Reading side-chain changes in a minibinder against an Acinetobacter excinuclease

The target is an Acinetobacter excinuclease, possibly a single domain of it: MSIQSIKKIVIALALTTSSMASVHAADTIHQFNFQDAVNRAVADGFLDGSVKFYLAGTKSGGKVIEKGLVTNKKTNGFAKSAESSCDHVLRSALIQLQNTAKARGANAVTNLVSFYKSNETRSTTTYDCAKGTAIAGVALKGDIVKF

The starting binder is a 90-residue minibinder: DLADRLSPRDQRRINRLLDIMQDLERPPERRRRELLRLFGQFSPDILQNVLPPIFREVAQAANDFGSPDDERAVIQDNMRIFAEYQAERQ

Predicted structure:
Amino acid sequence: MSIQSIKKIVIALALTTSSMASVHAADTIHQFNFQDAVNRAVADGFLDGSVKFYLAGTKSGGKVIEKGLVTNKKTNGFAKSAESSCDHVLRSALIQLQNTAKARGANAVTNLVSFYKSNETRSTTTYDCAKGTAIAGVALKGDIVKF
Amino acid sequence: DLADRLSPRDQRRINRLLDIMQDLERPPERRRRELLRLFGQFSPDILQNVLPPIFREVAQAANDFGSPDDERAVIQDNMRIFAEYQAERQ
Repeated sequence: MSIQSIKKIVIALALTTSSMASVHAADTIHQFNFQDAVNRAVADGFLDGSVKFYLAGTKSGGKVIEKGLVTNKKTNGFAKSAESSCDHVLRSALIQLQNTAKARGANAVTNLVSFYKSNETRSTTTYDCAKGTAIAGVALKGDIVKF
Repeated sequence: DLADRLSPRDQRRINRLLDIMQDLERPPERRRRELLRLFGQFSPDILQNVLPPIFREVAQAANDFGSPDDERAVIQDNMRIFAEYQAERQ
């Protein structure tokens, strides 16, 4: 076995053991105003307004077409502020939710909660965004509803 | 933070790296060629001290946000390409 072969094995093992031993340094969890983000996305033309979005506890009723739909989005956050990268990634999640709701004949997404690392976090005013050095991400869970 | 201590050019290169790494529509052989070309533009310090934490963060985010199997496969392939590049330079 050559010295070069041993080096390749050690480096490969180091990467796999890093992956196995990855204790992720906690990303910073930011809370930003949800309705402001929705309003900006509509004003900027990314959403057409045909689907309304409601955090858990802020809207009841309607016919539930799909319950507990999870939407995950990540974006490149490197060298970007949490405000800018989180706004971008929430917008991506809202676009996905709008498209899904429209495809199913619905006009609302209700009971929205944060679903980061599969944990529900409720707020009536904010969404959670996890921001690290390179990645900003949003995880949402909500119901597709027709009013 | 770490990004603020890099040159604007290196910041643009890392942003391009992240875009290429996460593009599921890019043909795998094209992604590999572009990644290897981009790795060659970084200093040894960036390759050794900046890129490895970034690769780890991308992999961890896949777990944290429940990325689907095809995205996870791309992430693993990107990590393998980087590991092979680093091994050849030793």

The site combines target loops and strands. Target F78 sits in a loop, surrounded by binder A3, L6, Q11, I14, N15, L18 and I54. Binder E57 hydrogen-bonds to the target backbone at T133, A134 and I135, binder F65 lies against the strands, and binder E71 forms a salt bridge with target K74.

All structures and binding effects here are model predictions, and experiments might show something different. Each variant is compared with the reference, the best design so far, and changes always name binder residues.

With D64->N, in helix 3, predicted affinity is essentially unchanged. The aspartate touches target K117 and lies near the like charge of target D27. Asparagine removes that charge, hydrogen-bonds to target Y116 and gains a backbone hydrogen bond with K117, while binder Q60 loses target H24. The tidier local chemistry brings no net gain, so the change is set aside.

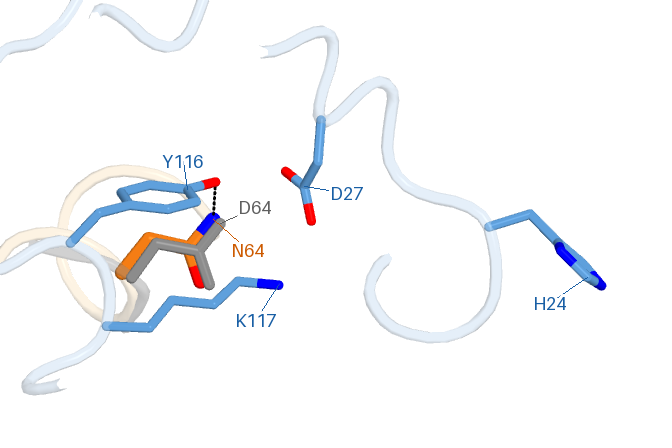
D64->N with target H24, D27, Y116 and K117; in close-ups the old side chain is gray, the new one orange and target residues blue. Throughout, dashed lines are the polar contacts of just the one model drawn; the text counts only contacts that most of the models share.

M21->A, in helix 1, leaves predicted affinity about level. Neither side chain makes lasting contact with the target, which probably explains the tolerance, although binder L18 loses its contact with target A134. M21 stays.

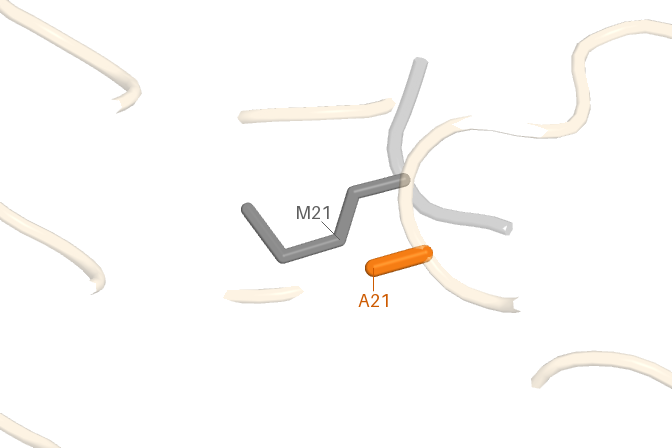
M21->A, with no target residue near enough to draw.

When I14->L in helix 1 is paired with E71->S in helix 4, predicted affinity falls. Leucine still rests on target F78, but the short, neutral serine cannot keep the salt bridge to target K74. Binder I54 also loses F78, and binder Q60 loses target H24. The missing charge pair is a plausible cause, though the two changes cannot be separated.

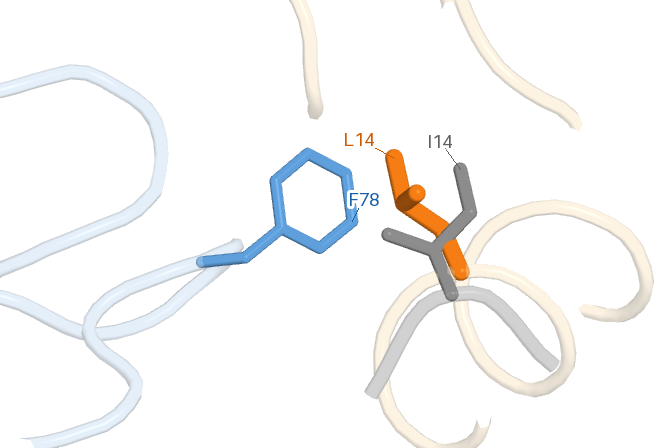
I14->L with target F78.

I14->V and Q22->L, both in helix 1, together make predicted affinity rise. Valine keeps the contact with target F78. Where glutamine only grazes target I135, leucine settles against target T75, N76 and I135. Added nonpolar packing along these strands may explain the gain, but valine could contribute too. This variant becomes the reference.

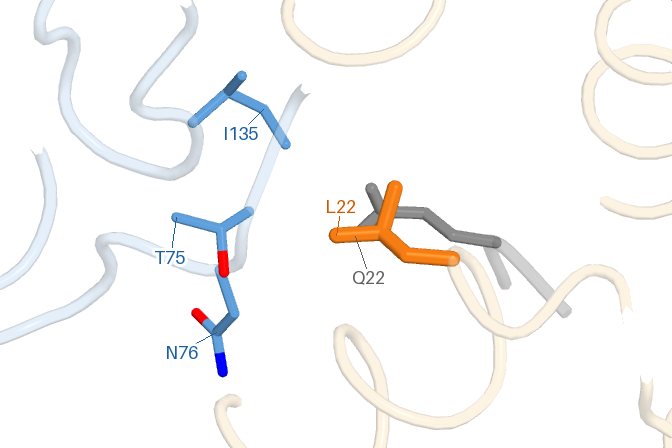
Q22->L with target T75, N76 and I135.

With Q11->Y, in helix 1, predicted affinity decreases. Glutamine touches target F78 in this reference, and tyrosine reaches target A79 as well. However, binder A3 loses A79, and binder N15 loses both its packing against F78 and its hydrogen bond to that residue's backbone. The ring may crowd its neighbors off the loop.

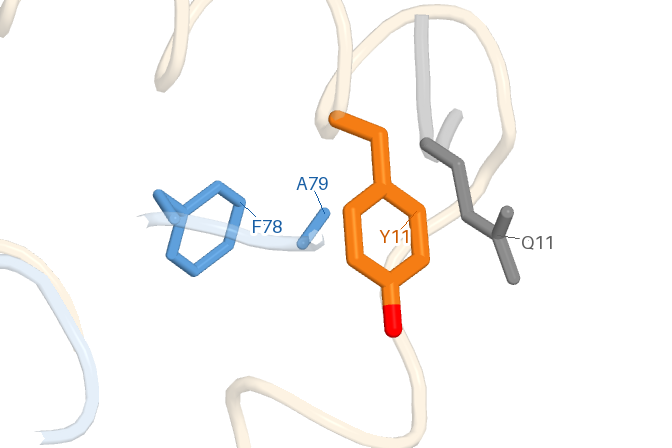
Q11->Y with target F78 and A79.

A3->V, in the binder's opening loop, makes little difference to predicted affinity. Both side chains touch target F78 and A79, so there seems to be room for a branched residue but no reward for it. A3 is retained.

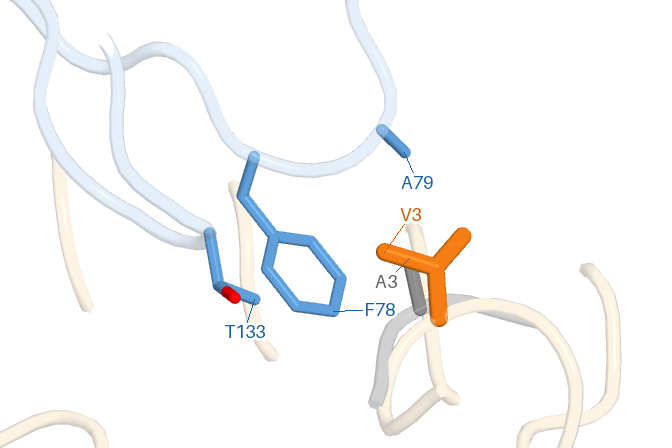
A3->V with target F78, A79 and T133.

Combining I54->G in helix 3 with G66->N in the following loop makes predicted affinity fall steeply. In the reference, I54 lies against target F78 and A134, while G66 only brushes target N72. The variant cannot be placed reliably on the target, so its contacts are unknown. Glycine removes a hydrophobic side chain and tends to destabilize helices, but asparagine might also disturb the loop.

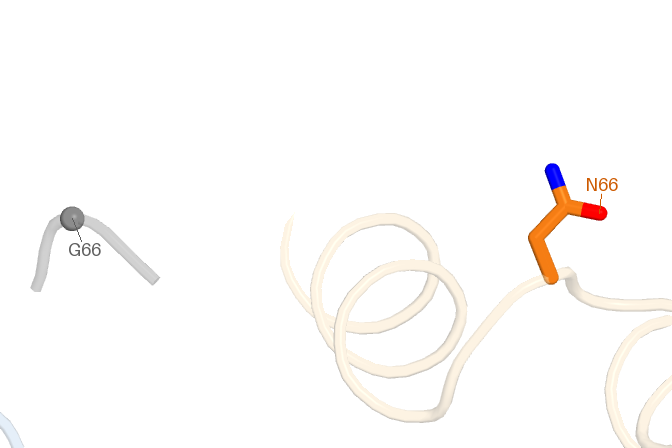
G66->N, with the variant laid onto the reference pose and no target residue near enough to draw.

For V14->D with L18->S, both in helix 1, predicted affinity decreases sharply. V14 covers target F78, and L18 meets target N76, F78 and A134; their replacements merely skim N76. The binder shifts, and its Q11 and N15 also lose F78. Small polar groups are probably poor substitutes for the hydrophobic surface around this ring.

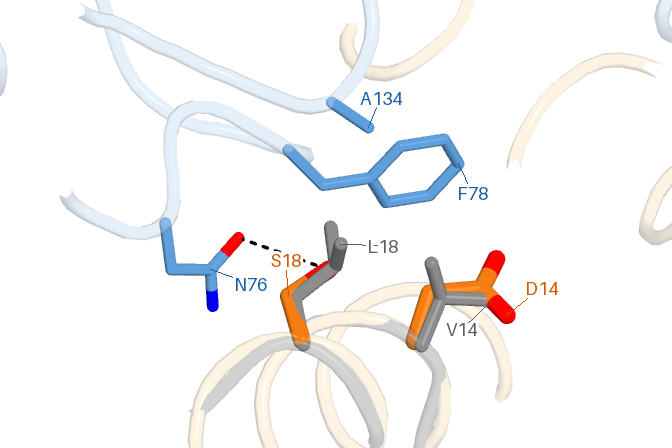
L18->S and V14->D with target N76, F78 and A134, the old binder laid onto the new pose.

The reversion L22->Q comes with E57->T in helix 3, and predicted affinity falls a long way. Glutamine makes only faint contact with target T75, N76 and I135. Threonine keeps a contact with target A134 but none of glutamate's hydrogen bonds to the target backbone at T133, A134 and I135. A carboxylate on a longer arm suits backbone NH groups, so its loss likely adds to the cost of removing leucine.

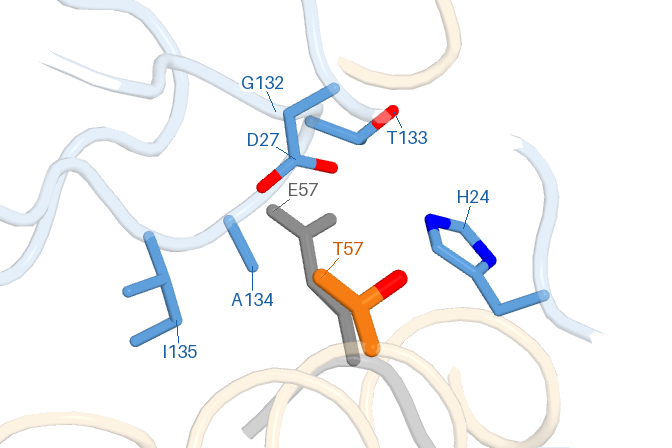
E57->T with target H24, D27, G132, T133, A134 and I135.

With G66->Y, in the loop after helix 3, predicted affinity increases. Glycine scarcely reaches target N72, whereas tyrosine lies against target K117 and hydrogen-bonds to target S118. A ring with a polar tip suits a long lysine chain beside a serine. Binder A61 gains target I135, while binder L22 and D64 give up some contacts. This single change is carried into the new reference.

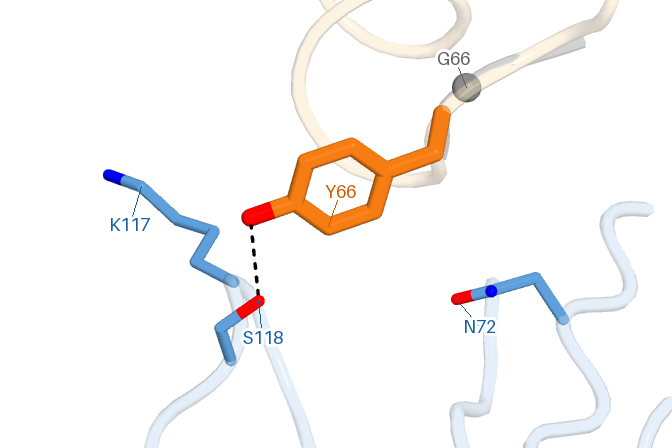
G66->Y with target N72, K117 and S118.

L2->I, in the opening loop, leaves predicted affinity much the same. Leucine rests on target T133 and isoleucine hardly reaches it, suggesting that this contact contributes little. The reference keeps L2.

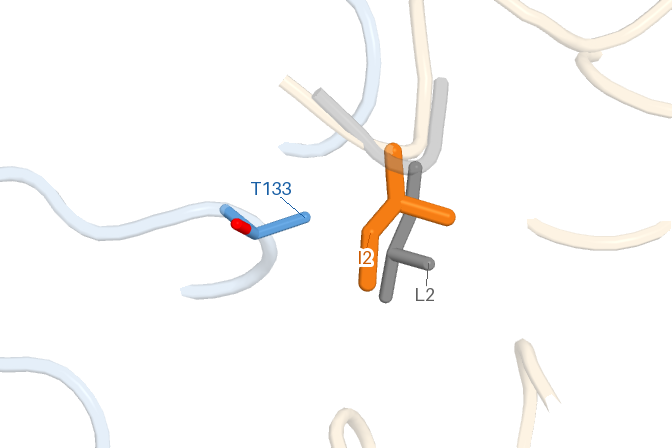
L2->I with target T133.

When Q11->M in helix 1 accompanies R56->Y in helix 3, predicted affinity decreases. Methionine keeps target F78 but loses target A79. Arginine touches target S19 and hydrogen-bonds to target S22 in a helical stretch, whereas tyrosine only grazes target T17. Binder A3 and I54 also lose contacts at the F78 loop, so the cost could arise at either patch.

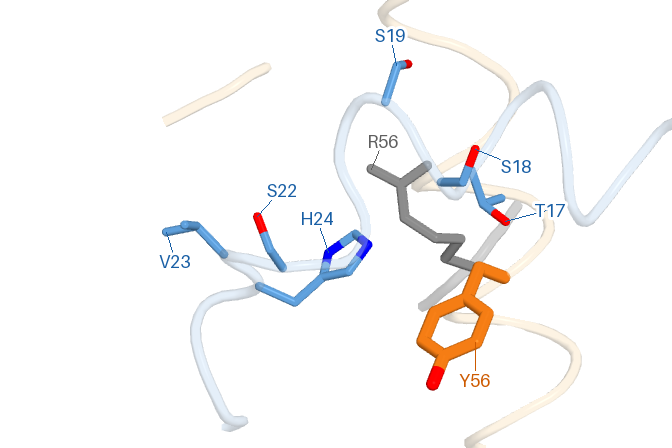
R56->Y with target T17, S18, S19, S22, V23 and H24.

After M79->I, in helix 4, predicted affinity holds roughly steady. Methionine has only a glancing contact with target S19 and isoleucine has no lasting one, so little seems to be at stake. The change is not kept.

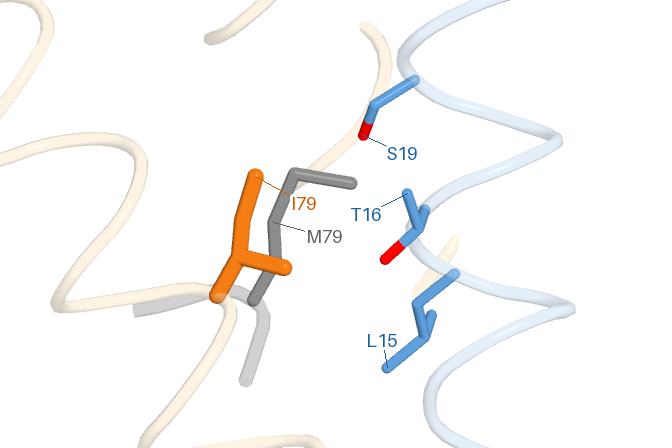
M79->I with target L15, T16 and S19.

Pairing L18->V in helix 1 with E71->F in helix 4 makes predicted affinity fall. The shorter valine retains target N76 but loses target F78 and A134. Phenylalanine lies against target K74 without being able to pair with its charge. Both variants that remove this salt bridge fare worse, though neither tests it alone.

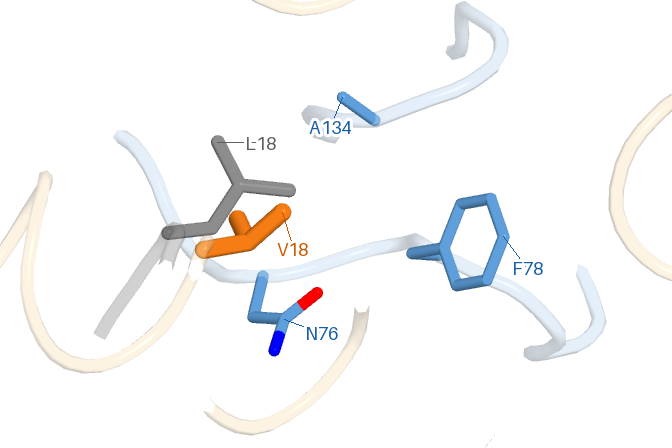
L18->V with target N76, F78 and A134.

With L2->H and L6->W, both in the opening loop, predicted affinity decreases greatly. Histidine loses target T133. Tryptophan touches target F78 as leucine does, but binder A3 loses target F78 and A79. Since weakening the T133 contact with isoleucine is tolerated, crowding by tryptophan is a reasonable suspect, although histidine may carry its own cost.

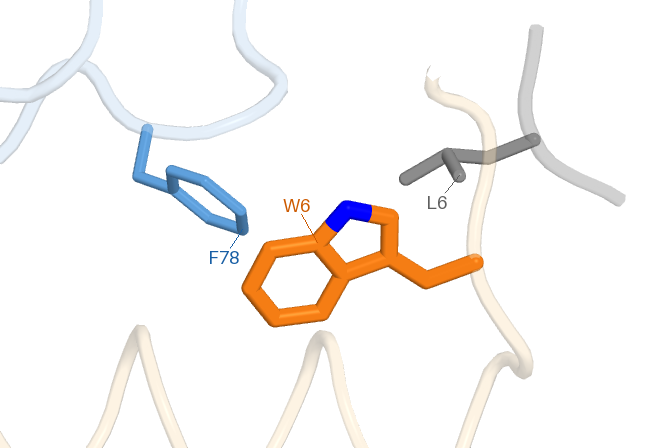
L6->W with target F78.

D64->N returns alongside M79->L, and predicted affinity falls. Asparagine again removes the charge near target D27, adding contact with target Y116 and a backbone hydrogen bond with target K117. Leucine loses methionine's faint touch on target S19. The contacts do not explain the decline, especially as D64->N alone is neutral in the starting design.

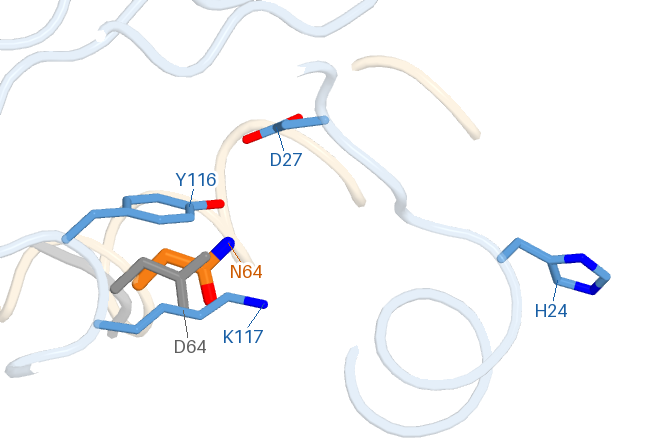
D64->N with target H24, D27, Y116 and K117.

A3->E in the opening loop and E88->K in helix 4 leave predicted affinity about where it is. Glutamate keeps alanine's contact with target F78 but loses target A79, and position 88 has no lasting target contact in either form. Neither change is adopted.

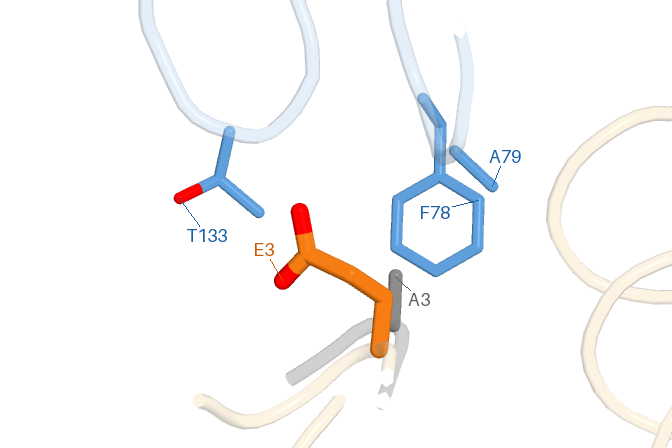
A3->E with target F78, A79 and T133.

The best design carries I14->V, Q22->L and G66->Y. Its predicted affinity is far above that of the start, and its interface is modelled with confidence. Its sequence is: DLADRLSPRDQRRVNRLLDIMLDLERPPERRRRELLRLFGQFSPDILQNVLPPIFREVAQAANDFYSPDDERAVIQDNMRIFAEYQAERQ

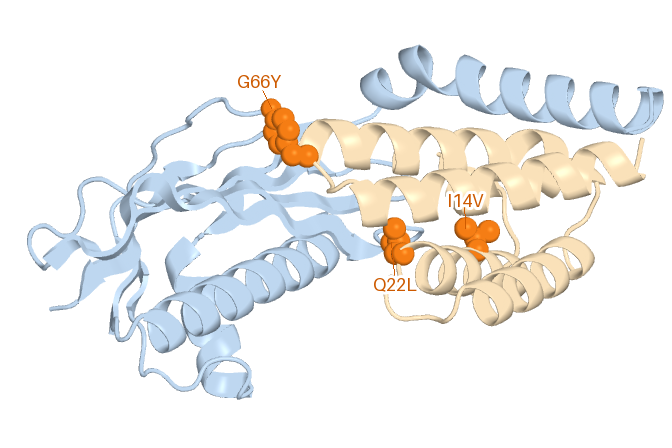
The final complex, with the target pale blue, the binder pale orange and side chains that differ from the start as orange spheres.

The predictions favor a snug hydrophobic surround for target F78, built from binder L6, V14, L18 and I54 and edged by binder Q11 and the hydrogen-bonding N15. Along the target strands they favor nonpolar packing, supplied by binder L22 and the unvaried F65. At binder position 66 they prefer tyrosine, reaching target K117 and S118, which is the only gain traced to a single change.

The favored designs also keep specific polar partners: binder E57 for the target backbone from T133 to I135, binder E71 for target K74, and binder R56 for target S22, although the evidence for each comes from paired changes. Binder positions 3, 21 and 88 tolerate the replacements tried. The predictions argue against shrinking binder L18 or I54, making positions 14 and 18 polar, placing bulky aromatics at positions 6 or 11, and trading well-placed charged side chains for neutral ones.